User: The target is the flagellar assembly protein FliW from Ignavibacteriota, or possibly one domain of it: MKIQNKQFGEIEFEQNSVIKFDEGLLGFEELKQFLLITEKDGFFFWLTSIDQPEIIFPLFSIKLLNEELKPLESVEPFGIVKLDKEPQNITINLKAPVFIDQDNKIGYQKIVENEEYPVDYPLFTNN

The starting minibinder has 85 residues: MFDELLERIYKRYGEDSPDGILLKYIIAEFEYLLEKSDLSEEEKERYTREFKRELENIIEGGEDSRKSLRRIFRILRRLRRHRRR

Folding the sequences together gives this model.
Amino acid sequence: MKIQNKQFGEIEFEQNSVIKFDEGLLGFEELKQFLLITEKDGFFFWLTSIDQPEIIFPLFSIKLLNEELKPLESVEPFGIVKLDKEPQNITINLKAPVFIDQDNKIGYQKIVENEEYPVDYPLFTNN
Amino acid sequence: MFDELLERIYKRYGEDSPDGILLKYIIAEFEYLLEKSDLSEEEKERYTREFKRELENIIEGGEDSRKSLRRIFRILRRLRRHRRR
Repeated sequence: MKIQNKQFGEIEFEQNSVIKFDEGLLGFEELKQFLLITEKDGFFFWLTSIDQPEIIFPLFSIKLLNEELKPLESVEPFGIVKLDKEPQNITINLKAPVFIDQDNKIGYQKIVENEEYPVDYPLFTNN
Repeated sequence: MFDELLERIYKRYGEDSPDGILLKYIIAEFEYLLEKSDLSEEEKERYTREFKRELENIIEGGEDSRKSLRRIFRILRRLRRHRRR
């Protein structure tokens, strides 16, 4: 099976690499099949839609960012990152983390009701 | 001063890649927080040595890179708690 997008070019994959999101993502509920792409020694995970391969969600581990944040689930939580060339504009969505069970190839997104978990948490305080 | 380490980061990750951008601004954040801290010069030197060590581990790569980045975020959180009021 193959998909193609501008960021990764042609991506060949097996069906057992597909991560299922039965309810999709917020705002993208129709997208239910993804690849989780990472580069060796990279720190970002690229959740890439199979059905619309130009739709890519940059993910960053919430535990890596702040090990003191306590997620409600046992699987690893990721925040969707808004990348930008200006550091003050780089944010991570802590309010609606994406949970991915890589062993069972299942993913889901939940809203966390906690004031410490904003949608647009800045990664850096200045510059 | 982190100019040499930054050049090594760019060589390994690329200057315009998401990972390169992340590490560039981690360095800038560390320098900013250190400047704004109420730490003594001795304490600033200890944080700088620890931060440099973790950056060097990341540049070398391998399975310890994520642990080093986690420790770097821990350093940044500690420095944020020491900001002047």

Where do they meet?

Expert: The binder's second and fourth helices cover a hydrophobic patch that includes the target's Phe43, Phe44, Phe60, Leu64 and Phe124. Around its rim, binder arginines pair with the target's Asp41, Glu67 and Glu68. All structures and outcomes here are computed, not measured.

User: What happens with phenylalanine in place of the binder's Ile58?

Expert: The design ranks far lower. Ile58, on helix 3, rests against the target's Phe43, and after the replacement no reliable binding arrangement emerges. The ring may be too bulky for that space.

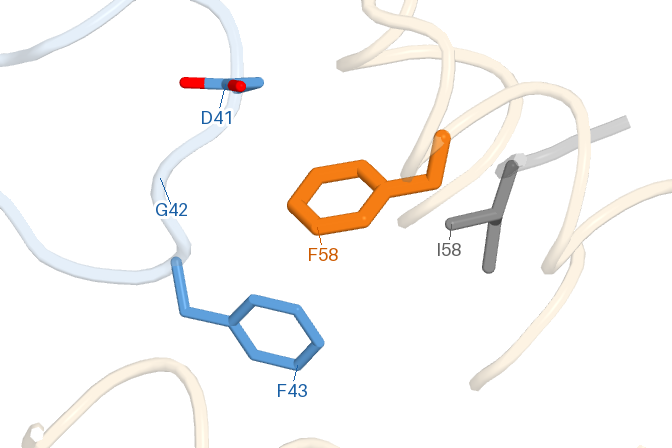
Phenylalanine in place of Ile58 near target Asp41, Gly42 and Phe43, with the old side chain gray, the new one orange and target residues blue. Throughout, dashed lines are the polar contacts of just the one model drawn; some don't hold up in repeat predictions, and the text doesn't count them.

User: And tyrosine in place of Ser65, on helix 4?

Expert: It ranks about level with the starting design. Serine touches only the target's Phe43, while tyrosine also reaches Asp41 and hydrogen bonds to the Gly42 backbone. The added contact brings no clear gain, and the replacement is not kept.

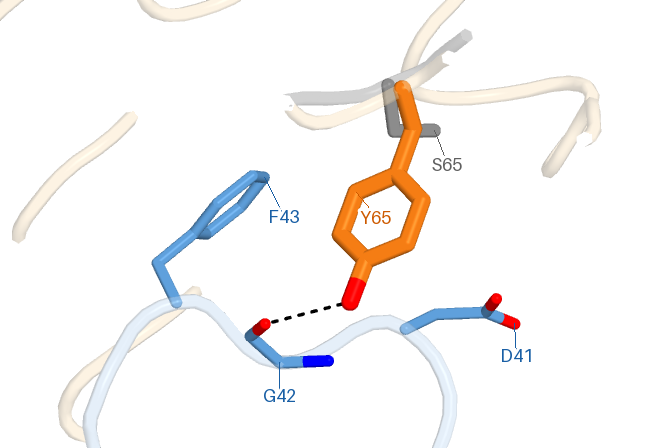
Tyrosine in place of Ser65, with target Asp41, Gly42 and Phe43.

User: What about leucine in place of its neighbor Arg66?

Expert: That is predicted to be harmless, but no improvement. Leucine still meets the target's Phe43 but gives up arginine's contact with Phe45 and hydrogen bond to the Gly42 backbone. Binder Arg70 also loses its salt bridge to target Glu67, so these links seem dispensable here.

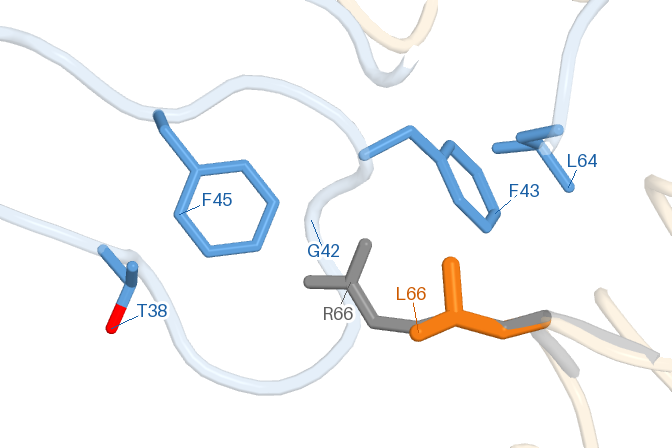
Leucine in place of Arg66, with target Gly42, Phe43, Phe45 and Leu64.

User: How does aspartate in place of Glu29 fare?

Expert: The ranking hardly moves. On helix 2, either acid lies against the target's Phe124 and Thr125 and hydrogen bonds to the latter's backbone and side chain. Phe124 trades contact with binder Ile26 for Leu22, and the starting design stays.

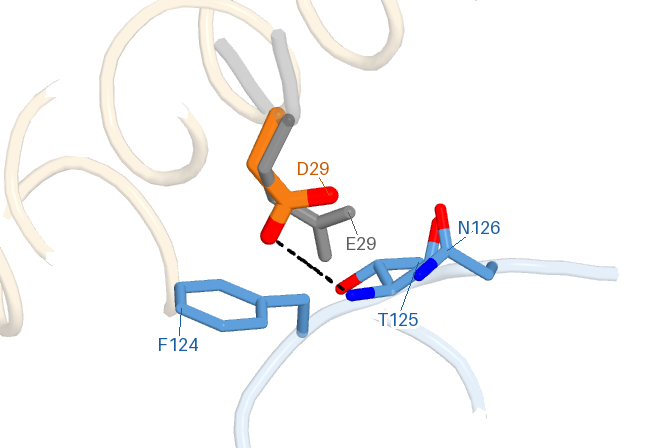
Aspartate in place of Glu29, with target Phe124, Thr125 and Asn126.

User: Does glutamine in place of Arg80 matter?

Expert: It is neither superior nor inferior by the score. This helix 4 arginine only grazes the target's Leu123 and Thr125, and glutamine grazes just Thr125, so the charge probably contributes little.

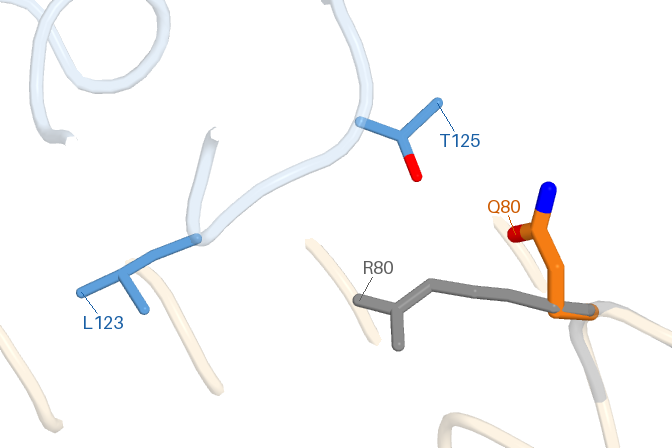
Glutamine in place of Arg80, with target Leu123 and Thr125.

User: And leucine in place of Arg83, in the binder's tail?

Expert: Predicted binding is essentially unchanged. Arginine brushes the target's Thr125 and leucine finds no lasting partner, so there is little contact to lose.

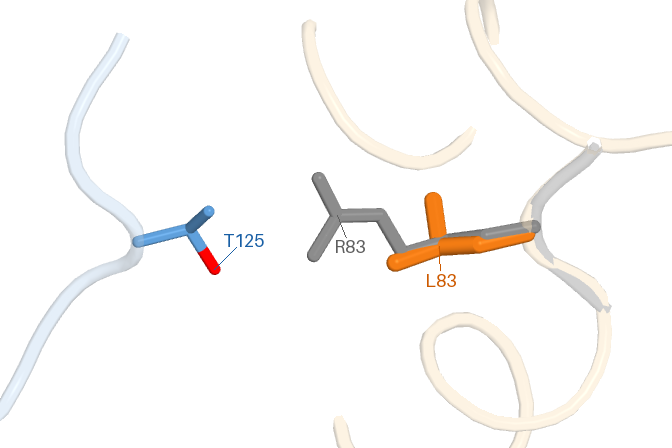
Leucine in place of Arg83, with target Thr125.

User: What does lysine in place of Arg80 do?

Expert: It ranks about the same. Lysine keeps the positive charge and, like glutamine, only a faint contact with the target's Thr125. None of these replacements is carried forward.

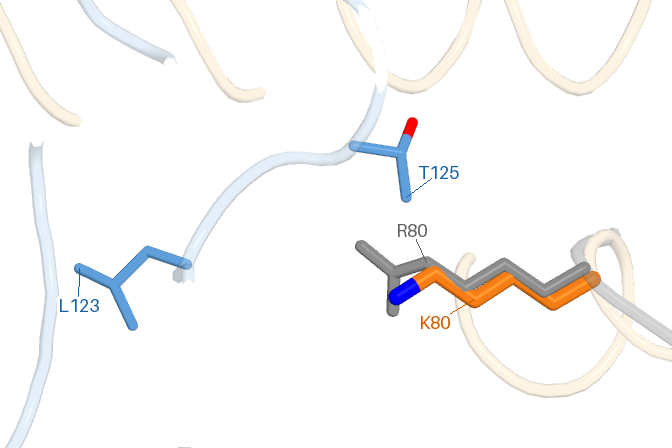
Lysine in place of Arg80, with target Leu123 and Thr125.

User: Back on helix 3, what about leucine in place of Ile58?

Expert: The replacement is predicted to be harmless, though it is not adopted. Leucine sits against the target's Phe43 as isoleucine does. Together with the phenylalanine result, this suggests room for a medium aliphatic side chain but not a large ring.

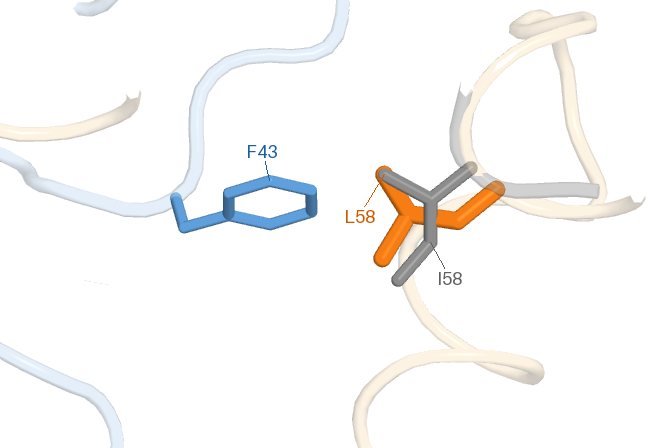
Leucine in place of Ile58, with target Phe43.

User: How about glutamine in place of Tyr25, on helix 2?

Expert: This design is predicted to bind more weakly. Glutamine still touches the target's Pro87 and Phe124, but exchanges a hydrogen bond to the Lys85 backbone for one to Asn126. Binder Arg80 settles against target Thr125, while Arg70 loses its salt bridge. A slim polar side chain probably covers proline and phenylalanine less well than a ring does.

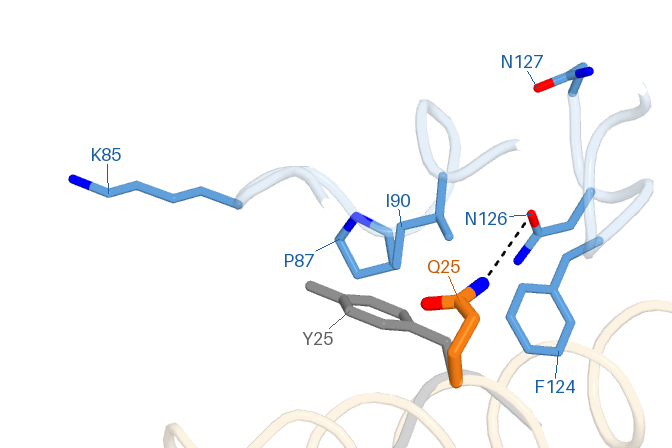
Glutamine in place of Tyr25, with target Lys85, Pro87, Phe124 and Asn126.

User: This round combines phenylalanine in place of Leu22 with lysine in place of Arg77. What follows?

Expert: The pair is far inferior by the score. On helix 2, phenylalanine keeps leucine's contacts with the target's Phe43, Phe44 and Phe60 and adds Phe124. On helix 4, lysine loses arginine's hydrogen bonds to target Leu65 and Asn66 and its salt bridge to Glu67. Binder Tyr13 and Ser65 also leave target Phe43. Crowding, the lost polar network or both could be responsible.

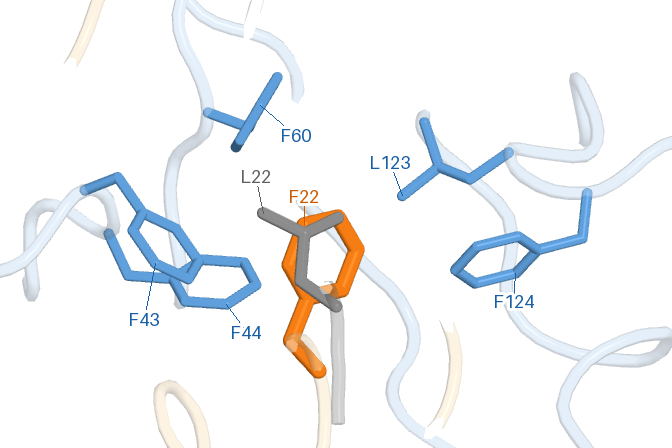
Phenylalanine in place of Leu22, with target Phe43, Phe44, Phe60 and Phe124.

User: And asparagine in place of Leu22, alone?

Expert: It is predicted to be very harmful, and no dependable complex is modelled. Leucine nestles among the target's Phe43, Phe44 and Phe60, whose rings offer an amide no good hydrogen bond partners. Burying a polar group there is probably costly.

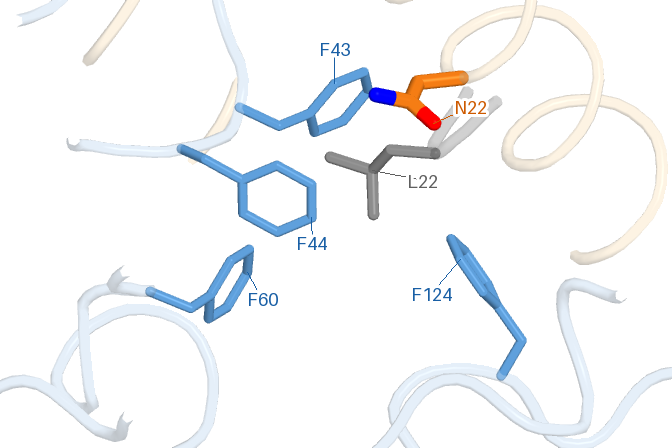
Asparagine in place of Leu22, with target Phe43, Phe44 and Phe60.

User: What about threonine in place of Ile26, together with tyrosine in place of Ser65?

Expert: The combination ranks higher and becomes the best design so far. On helix 2, threonine only skims the target's Phe124, which isoleucine leans on. Tyrosine spreads over target Asp41, Gly42 and Phe43 and hydrogen bonds to the Gly42 backbone. Binder Tyr13 gains contact with target Asp41, and Arg70 with Leu64. Tyrosine alone makes no clear difference and threonine is untested alone, so the gain belongs to the pair.

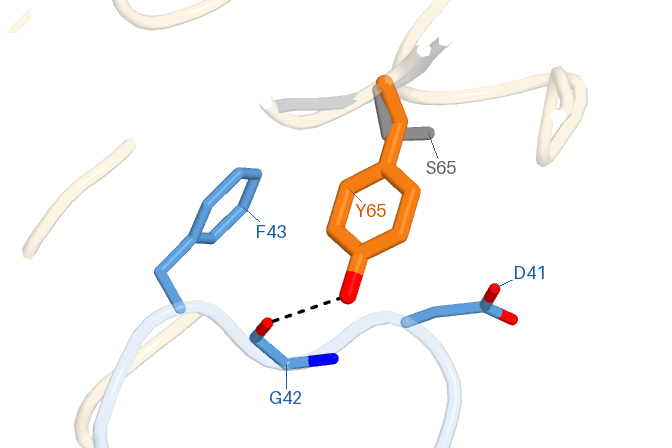
Tyrosine in place of Ser65, with target Asp41, Gly42 and Phe43.

User: On that design, what does phenylalanine in place of Tyr25 do?

Expert: It ranks about equally and is not kept. The hydrogen bond to the target's Lys85 backbone goes, but the ring stays on Pro87 and Phe124 and reaches Ile90. Glutamine loses the same bond and fares worse, so the ring seems to matter more than the hydroxyl.

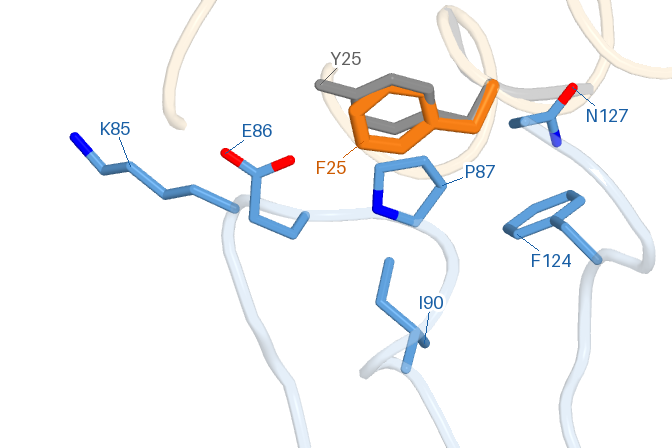
Phenylalanine in place of Tyr25, with target Lys85, Pro87, Ile90 and Phe124.

User: And phenylalanine in place of Arg12, with lysine in place of Leu69?

Expert: Together they are predicted to be harmful. On helix 1, the salt bridge to the target's Asp41 gives way to contact with Lys40. On helix 4, leucine touches target Phe43, Phe60 and Leu64, whereas lysine keeps only Phe43 and hydrogen bonds to the Asp41 and Gly42 backbones. Binder Tyr13 also loses its hold on Asp41. Either the missing charge pair or the thinner hydrophobic cover could explain the drop.

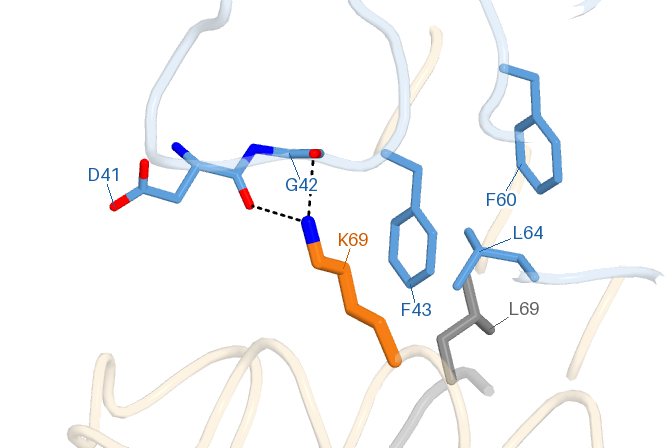
Lysine in place of Leu69, with target Asp41, Gly42, Phe43, Phe60 and Leu64.

User: What about glutamate in place of Asp19, with alanine in place of Leu22?

Expert: Much weaker binding is predicted. On helix 2, glutamate avoids aspartate's close approach to the like-charged target Glu39 and adds a hydrogen bond to the Phe44 backbone. Alanine no longer reaches target Phe60, and binder Ile58 and Tyr65 lose Phe43. A gap in the hydrophobic center is plausible, though neither replacement is isolated.

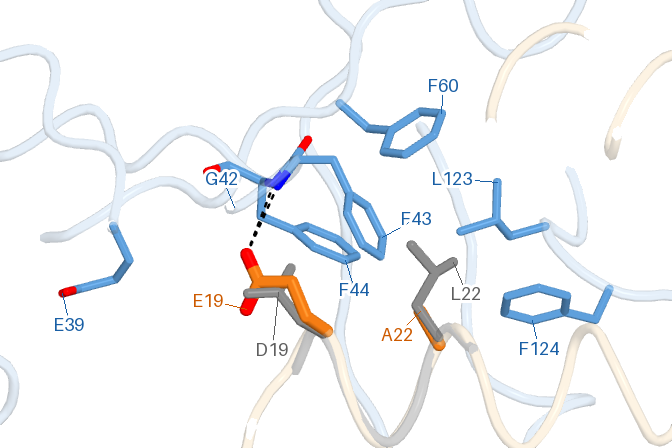
Glutamate in place of Asp19 and alanine in place of Leu22, with target Glu39, Phe43, Phe44 and Phe60.

User: How does lysine in place of Arg12 fare?

Expert: It is superior by the score and joins Thr26 and Tyr65 in the best design so far. Lysine preserves the salt bridge to the target's Asp41 and also lies against that residue, while binder Asp19 loses its packing against target Phe43. The shorter side chain may fit this acidic loop more snugly.

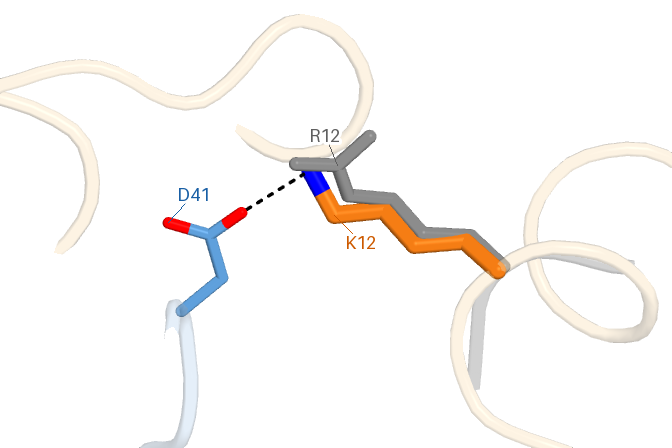
Lysine in place of Arg12, with target Asp41.

User: And glutamine in place of Arg77, with phenylalanine in place of Arg81?

Expert: That design ranks lower. Neither new helix 4 residue holds on to the target. Arg77 ties together the target's Leu65, Asn66 and Glu67, whereas Arg81 by now only brushes Glu68. Binder Leu69 also loses target Leu64, and Arg70 its salt bridge. Losing Arg77 is the likelier cause, though the round cannot separate the two.

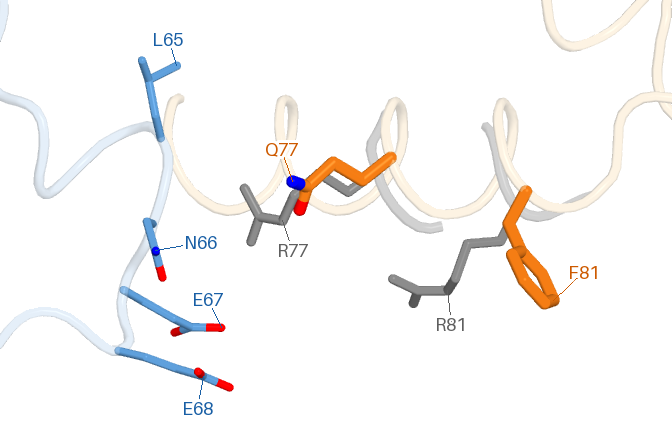
Glutamine in place of Arg77 and phenylalanine in place of Arg81, with target Leu65, Asn66, Glu67 and Glu68.

User: What comes of aspartate in place of Glu4, plus phenylalanine in place of Tyr25?

Expert: They are predicted to be harmless, without earning a place. Position 4, on helix 1, stays clear of the target with either acid. Phenylalanine again gives up the hydrogen bond but lies against target Lys85, Pro87, Ile90 and Phe124.

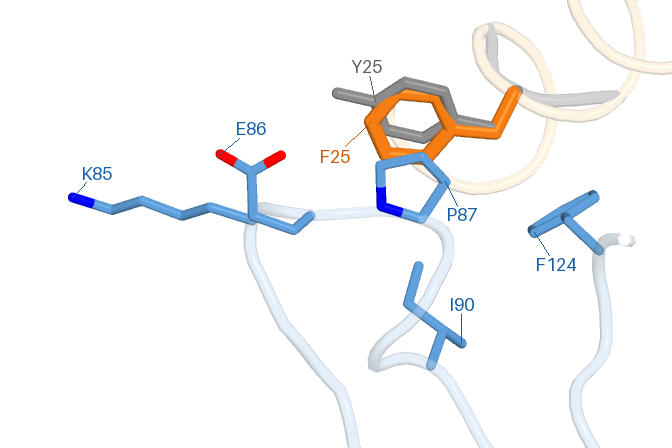
Phenylalanine in place of Tyr25, with target Lys85, Pro87, Ile90 and Phe124.

User: And glycine in place of Arg66?

Expert: It ranks far below the best design so far. Arginine's hydrogen bond to the target's Gly42 and contact with Phe45 vanish, leaving a faint touch on Leu64, and binder Tyr65 slips off Gly42. Leucine gives up the same arginine contacts harmlessly in the starting design, so they hardly explain the drop. Glycine may instead loosen helix 4 or leave a hollow.

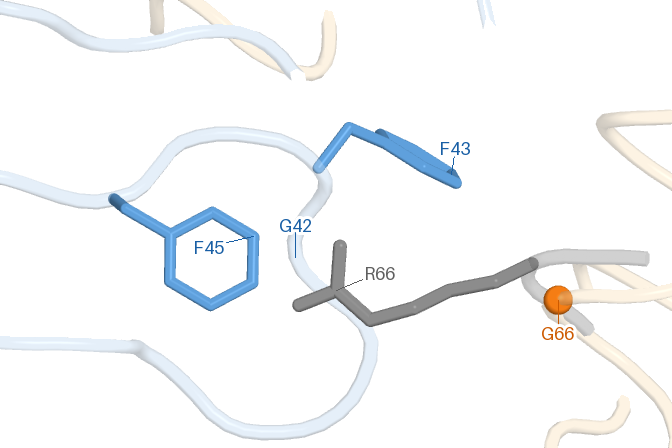
Glycine in place of Arg66, with target Gly42, Phe43 and Phe45.

User: Which design is best overall, and what does this target want?

Expert: The best carries Lys12, Thr26 and Tyr65, ranks higher than the start and has a confidently predicted interface: MFDELLERIYKKYGEDSPDGILLKYTIAEFEYLLEKSDLSEEEKERYTREFKRELENIIEGGEDYRKSLRRIFRILRRLRRHRRR

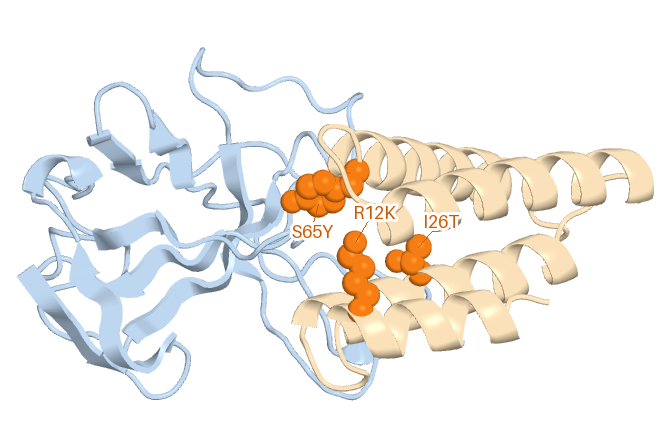
The whole final complex, with the target pale blue, the binder pale orange and side chains that differ from the start as orange spheres.

The predictions favor well-fitted hydrophobic side chains over the target's Phe43, Phe44 and Phe60: leucine at binder position 22, isoleucine or leucine at 58 and probably leucine at 69. Position 25 needs an aromatic ring against target Pro87 and Phe124, with or without a hydroxyl.

At the rim, they favor lysine at binder position 12 beside target Asp41, Tyr65 in combination with Thr26, and probably arginine at 77 for the target's loop from Leu65 to Glu67. Position 66 accepts arginine or leucine, position 29 takes either acid, and positions 4, 80 and 83 tolerate the replacements tried.

They argue against a polar residue at 22 or 25, a bulky ring at 58 and glycine at 66. Resizing Leu22 also looks risky, though that evidence comes only from paired replacements.